Mutations in a nanobody against a Blautia hansenii acetyltransferase

A leucine on a β-strand, between two phenylalanines in the sequence, lies at the heart of the site studied here. The target is a GNAT family acetyltransferase from Blautia hansenii, possibly a single domain of it, and the binder is a 125-residue nanobody. All structures are predicted, and every verdict on binding is computed from them rather than measured.

Target sequence: MRLKKKDKIFYLRKLPKQDINEVLRLTVRTVEEDYFVGIEEKEQHAFLFHYSDIGKIVFITYGEALERK

Starting nanobody: QVQLVESGGGVVQTGDSLMLSCTVSGHTSSIYNMGWFRQTPRKQREFVAAISARYGNAIYGNSVKGRFTVSRDNAKNMVYLRMNSLKPEDTAVYFCAVGVNQRGVFSGAKDYNYWGQGTQVTVSS

Co-folded model of the target and the binder:
């Protein structure tokens, strides 16, 4: 699987101390050899991930993210 | 518990450079995200820069990209913000923040669990 600019990805945002457990919709902005950056659609915050984060906190489909919620 | 103390703020002139430091202490083994935010009295907190504690990769706010550099020293539990080419609009209280138990590097304030008290940076024309 290879990410491209403009792909949709889903960030599972779990911050237990703040009582946050949600899935954010991101659009891929940057794809580099070691990392990628997604931009969250509502607030436009940037999120930088390693490729090893795929399947753990960032997912290719909304359903995958919900399963781990 | 994690405690953060910022230092290095002050009054400088347009075009000057300044380096902020943040000492991170306490239970630091779970820290993934180390970041800098800033705030003026009339605005929400603005993202400045953040760096991964484990990977060293960084992201920058659009208004500071190319001028500011975030870095870390994990052996000393320090995070730094080198600010170059300062402008009056960089005037703000600068906050160090860390996020725990969450992988990645994030620009959203809501992803940060512990915050310092802030250090004032004033850039005169």

Numbering runs sequentially along each chain and follows no antibody scheme. The central leucine is target L48. In the starting design, binder V105 and S107 in CDR3 form backbone hydrogen bonds with target L48 and A46, as neighbouring strands do. Binder F106 rests against target Y11, F47 and F49, while CDR2 covers target Y35, A46, L48 and H50. Each trial mutates the current lead, initially this starting design, and is compared with it.

Carrying G104→K in CDR3, the binder is predicted to attach less firmly. The glycine only grazes target L48, F49, D53 and I57, and the lysine variant cannot be placed reliably. A long, charged side chain may not fit here, or the loop may need glycine's backbone freedom.

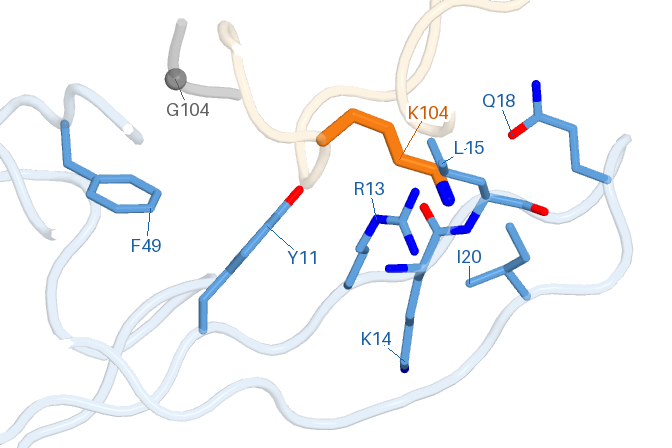
G104→K laid onto the earlier pose near target Y11, L15 and F49, with the old side chain gray, the new one orange and target residues blue. In every panel, a dashed line is a polar contact in that particular model; some don't hold up in repeat predictions, and the text doesn't count them.

S107→T in CDR3 probably lowers affinity, according to the prediction. The serine lies against target A46 and hydrogen-bonds to its backbone through both main chain and side chain. Threonine keeps a hydroxyl but yields no dependable binding geometry, which suggests little room for its extra methyl group.

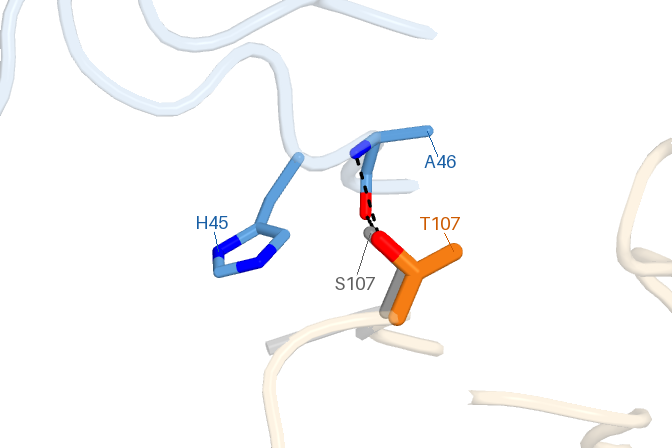
S107→T with target H45 and A46.

With G108→Q in CDR3, predicted affinity is lowered relative to the current lead. The glycine brushes target H45, and the glutamine variant's position on the target is uncertain. A side chain here may crowd the end of the paired strands.

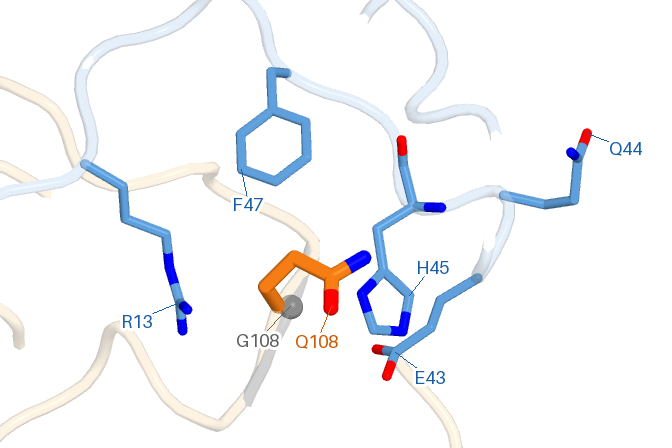
G108→Q laid onto the earlier pose near target R13, Q44, H45 and F47.

For variant N101→D in CDR3, computed affinity is higher. The asparagine has no consistent target contact, whereas the aspartate lies against target L15, P16 and K17. Binder Q102 gains contact with target I57, and the backbone of binder K110 bonds to target Q18. Hydrogen bonds from binder R103 to target S52 and from binder D111 to target Y11 disappear. A negative charge plausibly suits a stretch containing target K14 and K17, although no salt bridge appears there. This variant becomes the current lead.

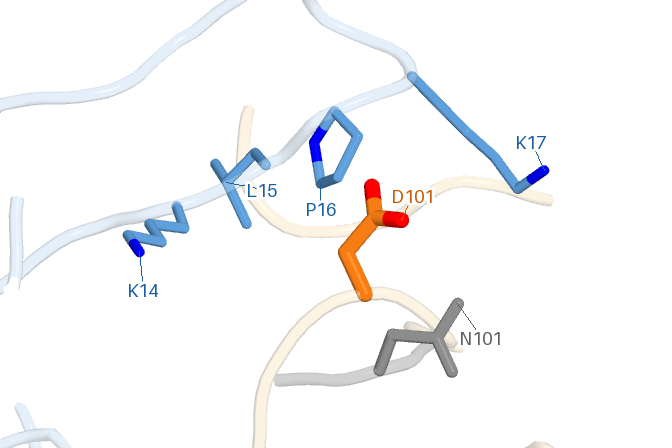
N101→D with target K14, L15, P16 and K17.

Carrying R103→P in CDR3, the binder is expected to attach much more firmly. The arginine forms a salt bridge with target D53 but also sits near the like charge of target K56. Proline gives up both and nestles against target I57, while binder D101 loses target K17 and binder Q102 loses target I57. Relief of repulsion, a nonpolar contact and a stiffer loop may together outweigh the salt bridge. R103→P joins N101→D in the current lead.

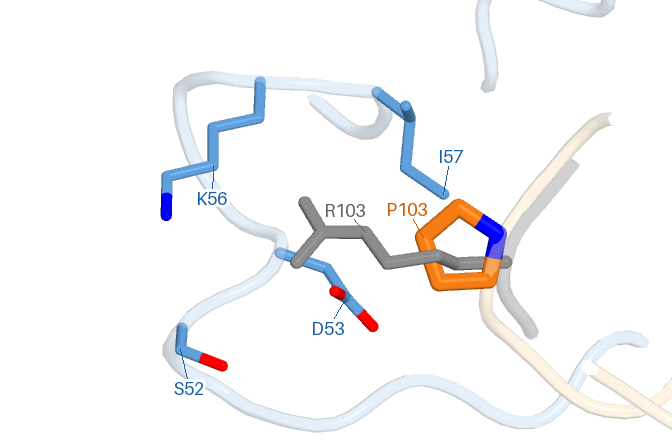
R103→P with target S52, D53, K56 and I57.

In the model, Y112→K in CDR3 probably lowers affinity sharply. The tyrosine makes only glancing contact with target Q18, yet the lysine variant has no reliable placement. So small a contact does not explain the loss; the ring may instead support the fold of CDR3.

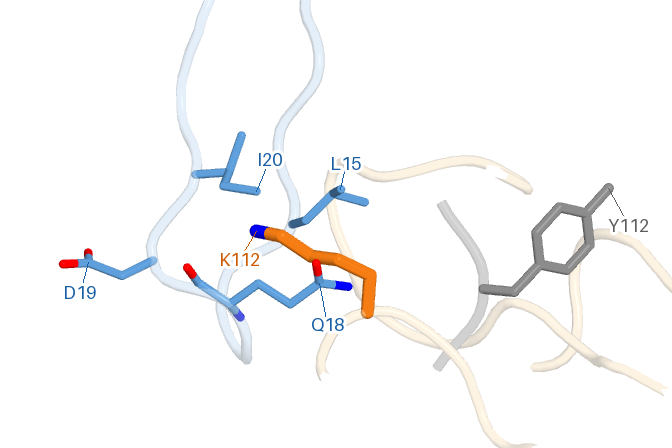
Y112→K laid onto the earlier pose near target L15, Q18, D19 and I20.

With D101→E, predicted affinity is essentially unchanged. The aspartate touches target L15 and P16. The longer glutamate keeps L15, trades P16 for K17 and hydrogen-bonds to the K17 backbone. Binder V100 also reaches target K17, and binder Q102 bonds to the backbone of target K14. Either acid appears to suit this position, and the current lead keeps aspartate.

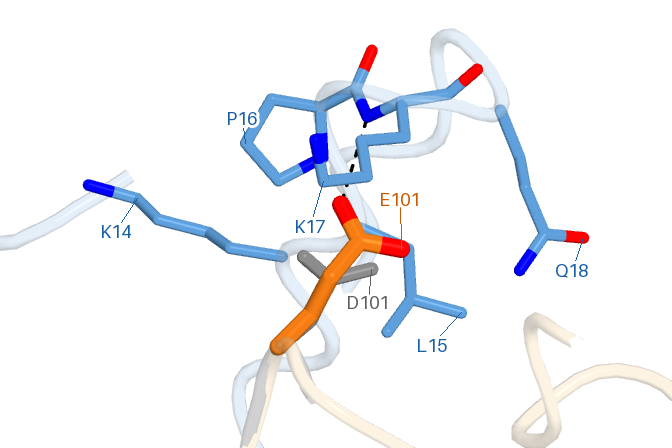
D101→E with target residues K14 to Q18.

For variant S52→H in the binder's CDR2, computed affinity is higher. The serine makes no lasting contact, while histidine just reaches target L48 and H50. The ring may fill spare space at the interface, though such light contact explains the gain only in part. S52→H is carried forward into the current lead.

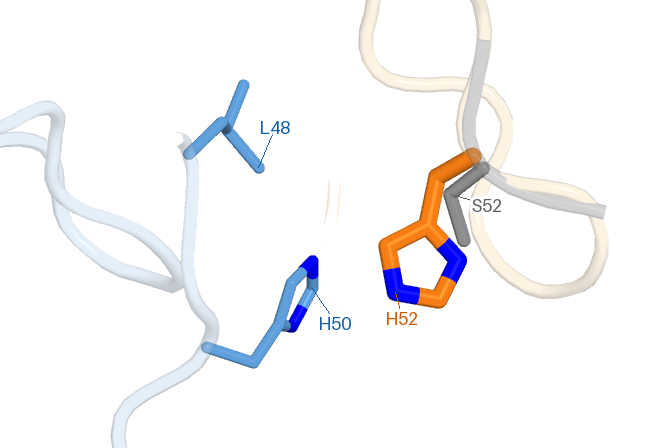
Binder S52→H with target L48 and H50.

Carrying Y55→N in CDR2, the binder is predicted to attach far less firmly. The tyrosine lies against target H50. Asparagine keeps that contact and adds a hydrogen bond, while binder H52 closes on target H50 and binder N57 bonds to target D34. These additions evidently do not compensate, suggesting that a broad aromatic face serves the target histidine better than a small amide.

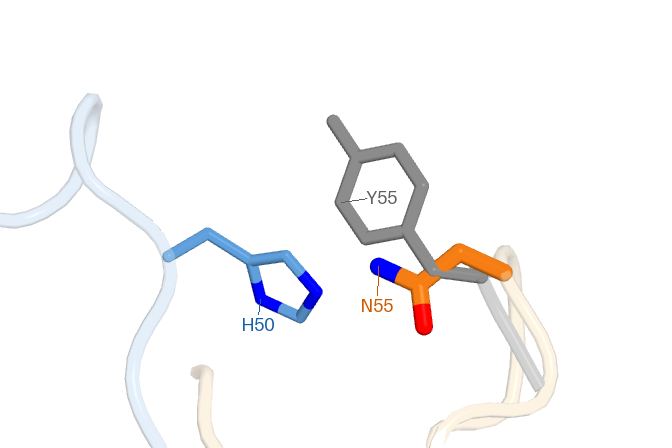
Y55→N with target H50.

By the same modelling, K110→Y in CDR3 probably lowers affinity. The lysine lies along target L15 and I20, despite the nearby positive charge of target R13. Tyrosine removes that repulsion and retains the backbone hydrogen bond to target Q18, but loses both nonpolar contacts. Lysine's flexible carbon chain seems to fit where a rigid ring does not.

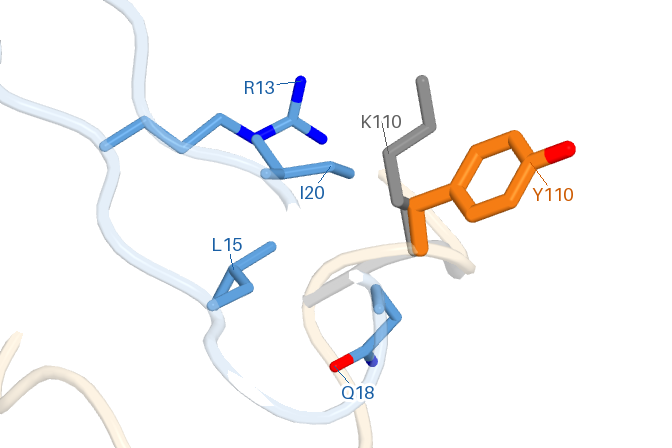
K110→Y with target R13, L15, Q18 and I20.

With N57→I in the binder's CDR2, predicted affinity is greatly lowered. The asparagine touches target Y35 and L48 and, in the current lead, hydrogen-bonds to target H50. Isoleucine keeps the packing but cannot make that bond, and binder P103 gains contact with target D53. The lost polar link is a likely cause of the decline.

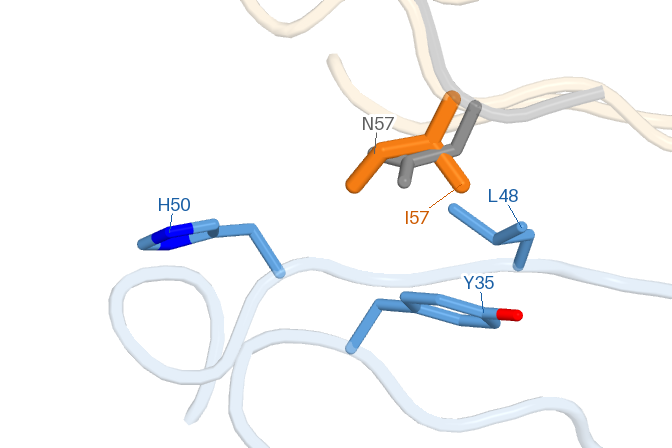
Binder N57→I with target Y35, L48 and H50.

For variant D101→G, computed affinity is much lower. Glycine loses the aspartate's contacts with target L15 and P16. Binder Q102 no longer rests against target Y11, and binder K110 loses its bond to target Q18. New contacts from K110 to target R13 and from binder D111 to target Y11 do not make up the difference. Taken with the asparagine and glutamate results, this suggests that an acidic side chain helps seat the loop.

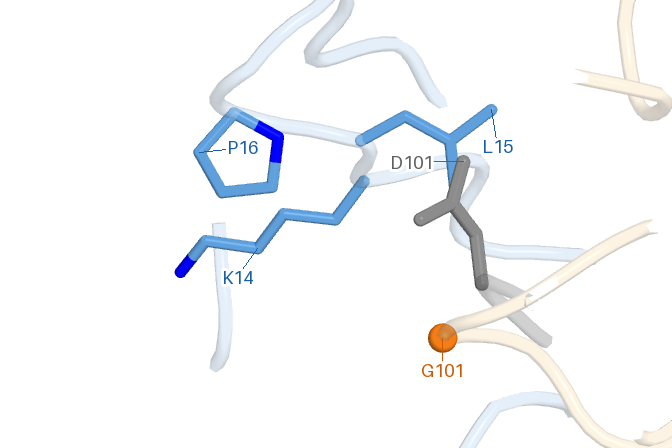
D101→G with target K14, L15 and P16.

Carrying V105→I in CDR3, the binder is expected to attach much less firmly. Both residues touch target L48 and pair with its backbone. Elsewhere, binder N57 loses target Y35 and binder Q102 loses its hydrogen bond to target Y11, while new bonds join Q102 to the target K14 backbone and binder N113 to target Q18. The local contacts do not explain the drop, but the extra carbon may displace neighbouring parts of the interface.

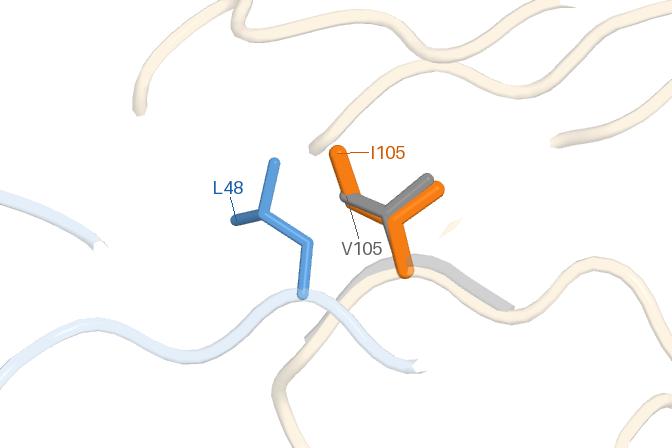
V105→I with target L48.

S107→Y probably lowers affinity steeply, the model indicates. The serine hydrogen-bonds to the backbone of target A46, and the tyrosine variant finds no trustworthy binding geometry. As with threonine, the result points to a tight space suited to a very small polar side chain.

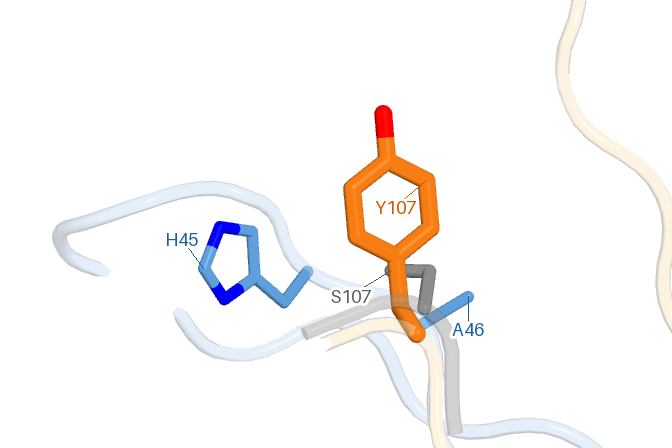
S107→Y with target H45 and A46.

With V105→A, predicted affinity falls far below that of the current lead. Alanine loses both the side-chain contact and the backbone pairing with target L48, and lies against target H45 and F47 instead. Binder H52 settles onto target L48, but binder N57 loses its bond to target H50 and binder K110 loses target I20. The loop appears to slip along the strand. Since isoleucine also fares poorly, valine's particular size seems to matter.

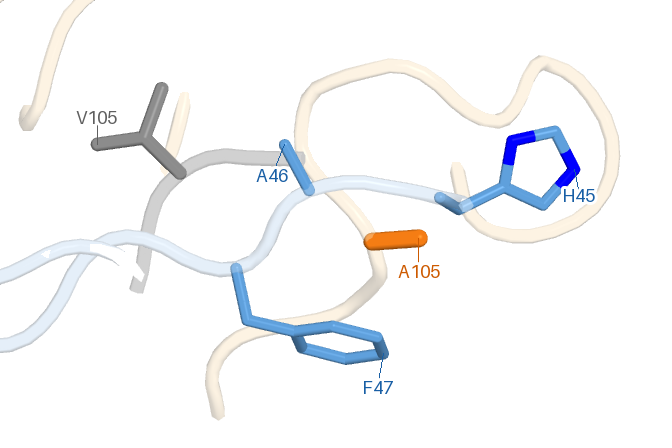
V105→A with target H45, A46 and F47, the old binder laid onto the new pose.

For variant H52→F in the binder's CDR2, computed affinity is lower. Phenylalanine presses against target L48 and H50, which histidine only skims, and binder P103 gains contact with target D53. Closer contact alone evidently does not help. Histidine may offer a better balance of size and polarity than either serine or phenylalanine.

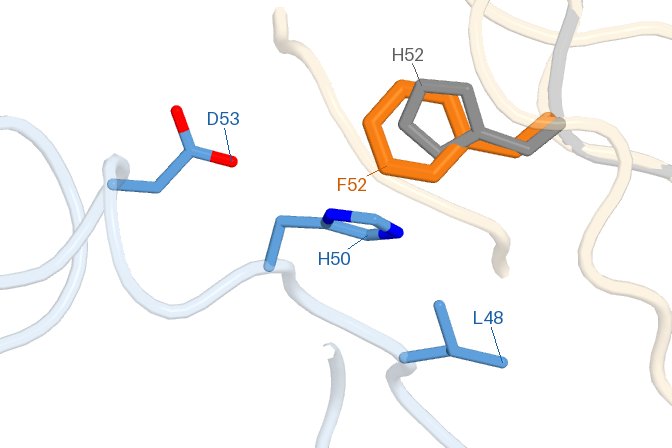
Binder H52→F with target L48, H50 and D53.

The best design overall carries S52→H, N101→D and R103→P. It is predicted to bind far better than the starting nanobody, and its interface is modelled with confidence.

Final nanobody: QVQLVESGGGVVQTGDSLMLSCTVSGHTSSIYNMGWFRQTPRKQREFVAAIHARYGNAIYGNSVKGRFTVSRDNAKNMVYLRMNSLKPEDTAVYFCAVGVDQPGVFSGAKDYNYWGQGTQVTVSS

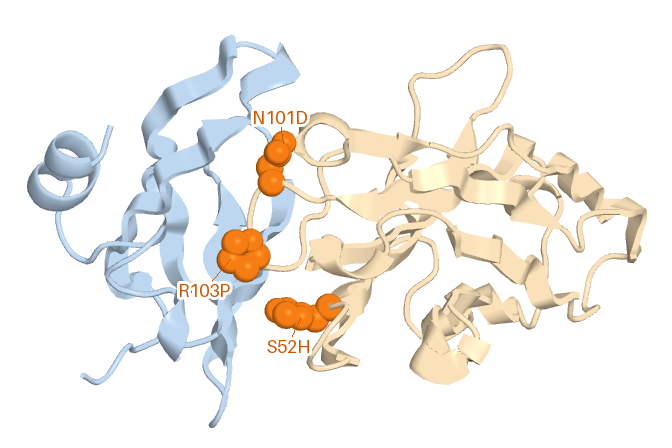
The final complex, with the target pale blue, the binder pale orange and the side chains that differ from the start as orange spheres.

The predictions favor a binder whose CDR3 pairs with the target strand at A46 and L48, using valine at binder position 105 and serine at 107, with glycines kept at 104 and 108. Around this core they favor an acid at 101 beside target L15, proline at 103 against target I57, a flexible lysine at 110 over target L15 and I20, and tyrosine at 112. In CDR2, target H50 is best met by an aromatic ring at 55, a hydrogen-bonding amide at 57 and a lightly touching histidine at 52. Binder I59 against target A46 and L48, Q102 at target Y11, F106 among the target's aromatic rings and the D111 salt bridge to target R13 complete the interface, though none is tested by mutation. The changes to avoid are added bulk along the paired strand, a smaller residue at 105, a bare glycine at 101, and trading the ring at 55 or the amide at 57 for different chemistry.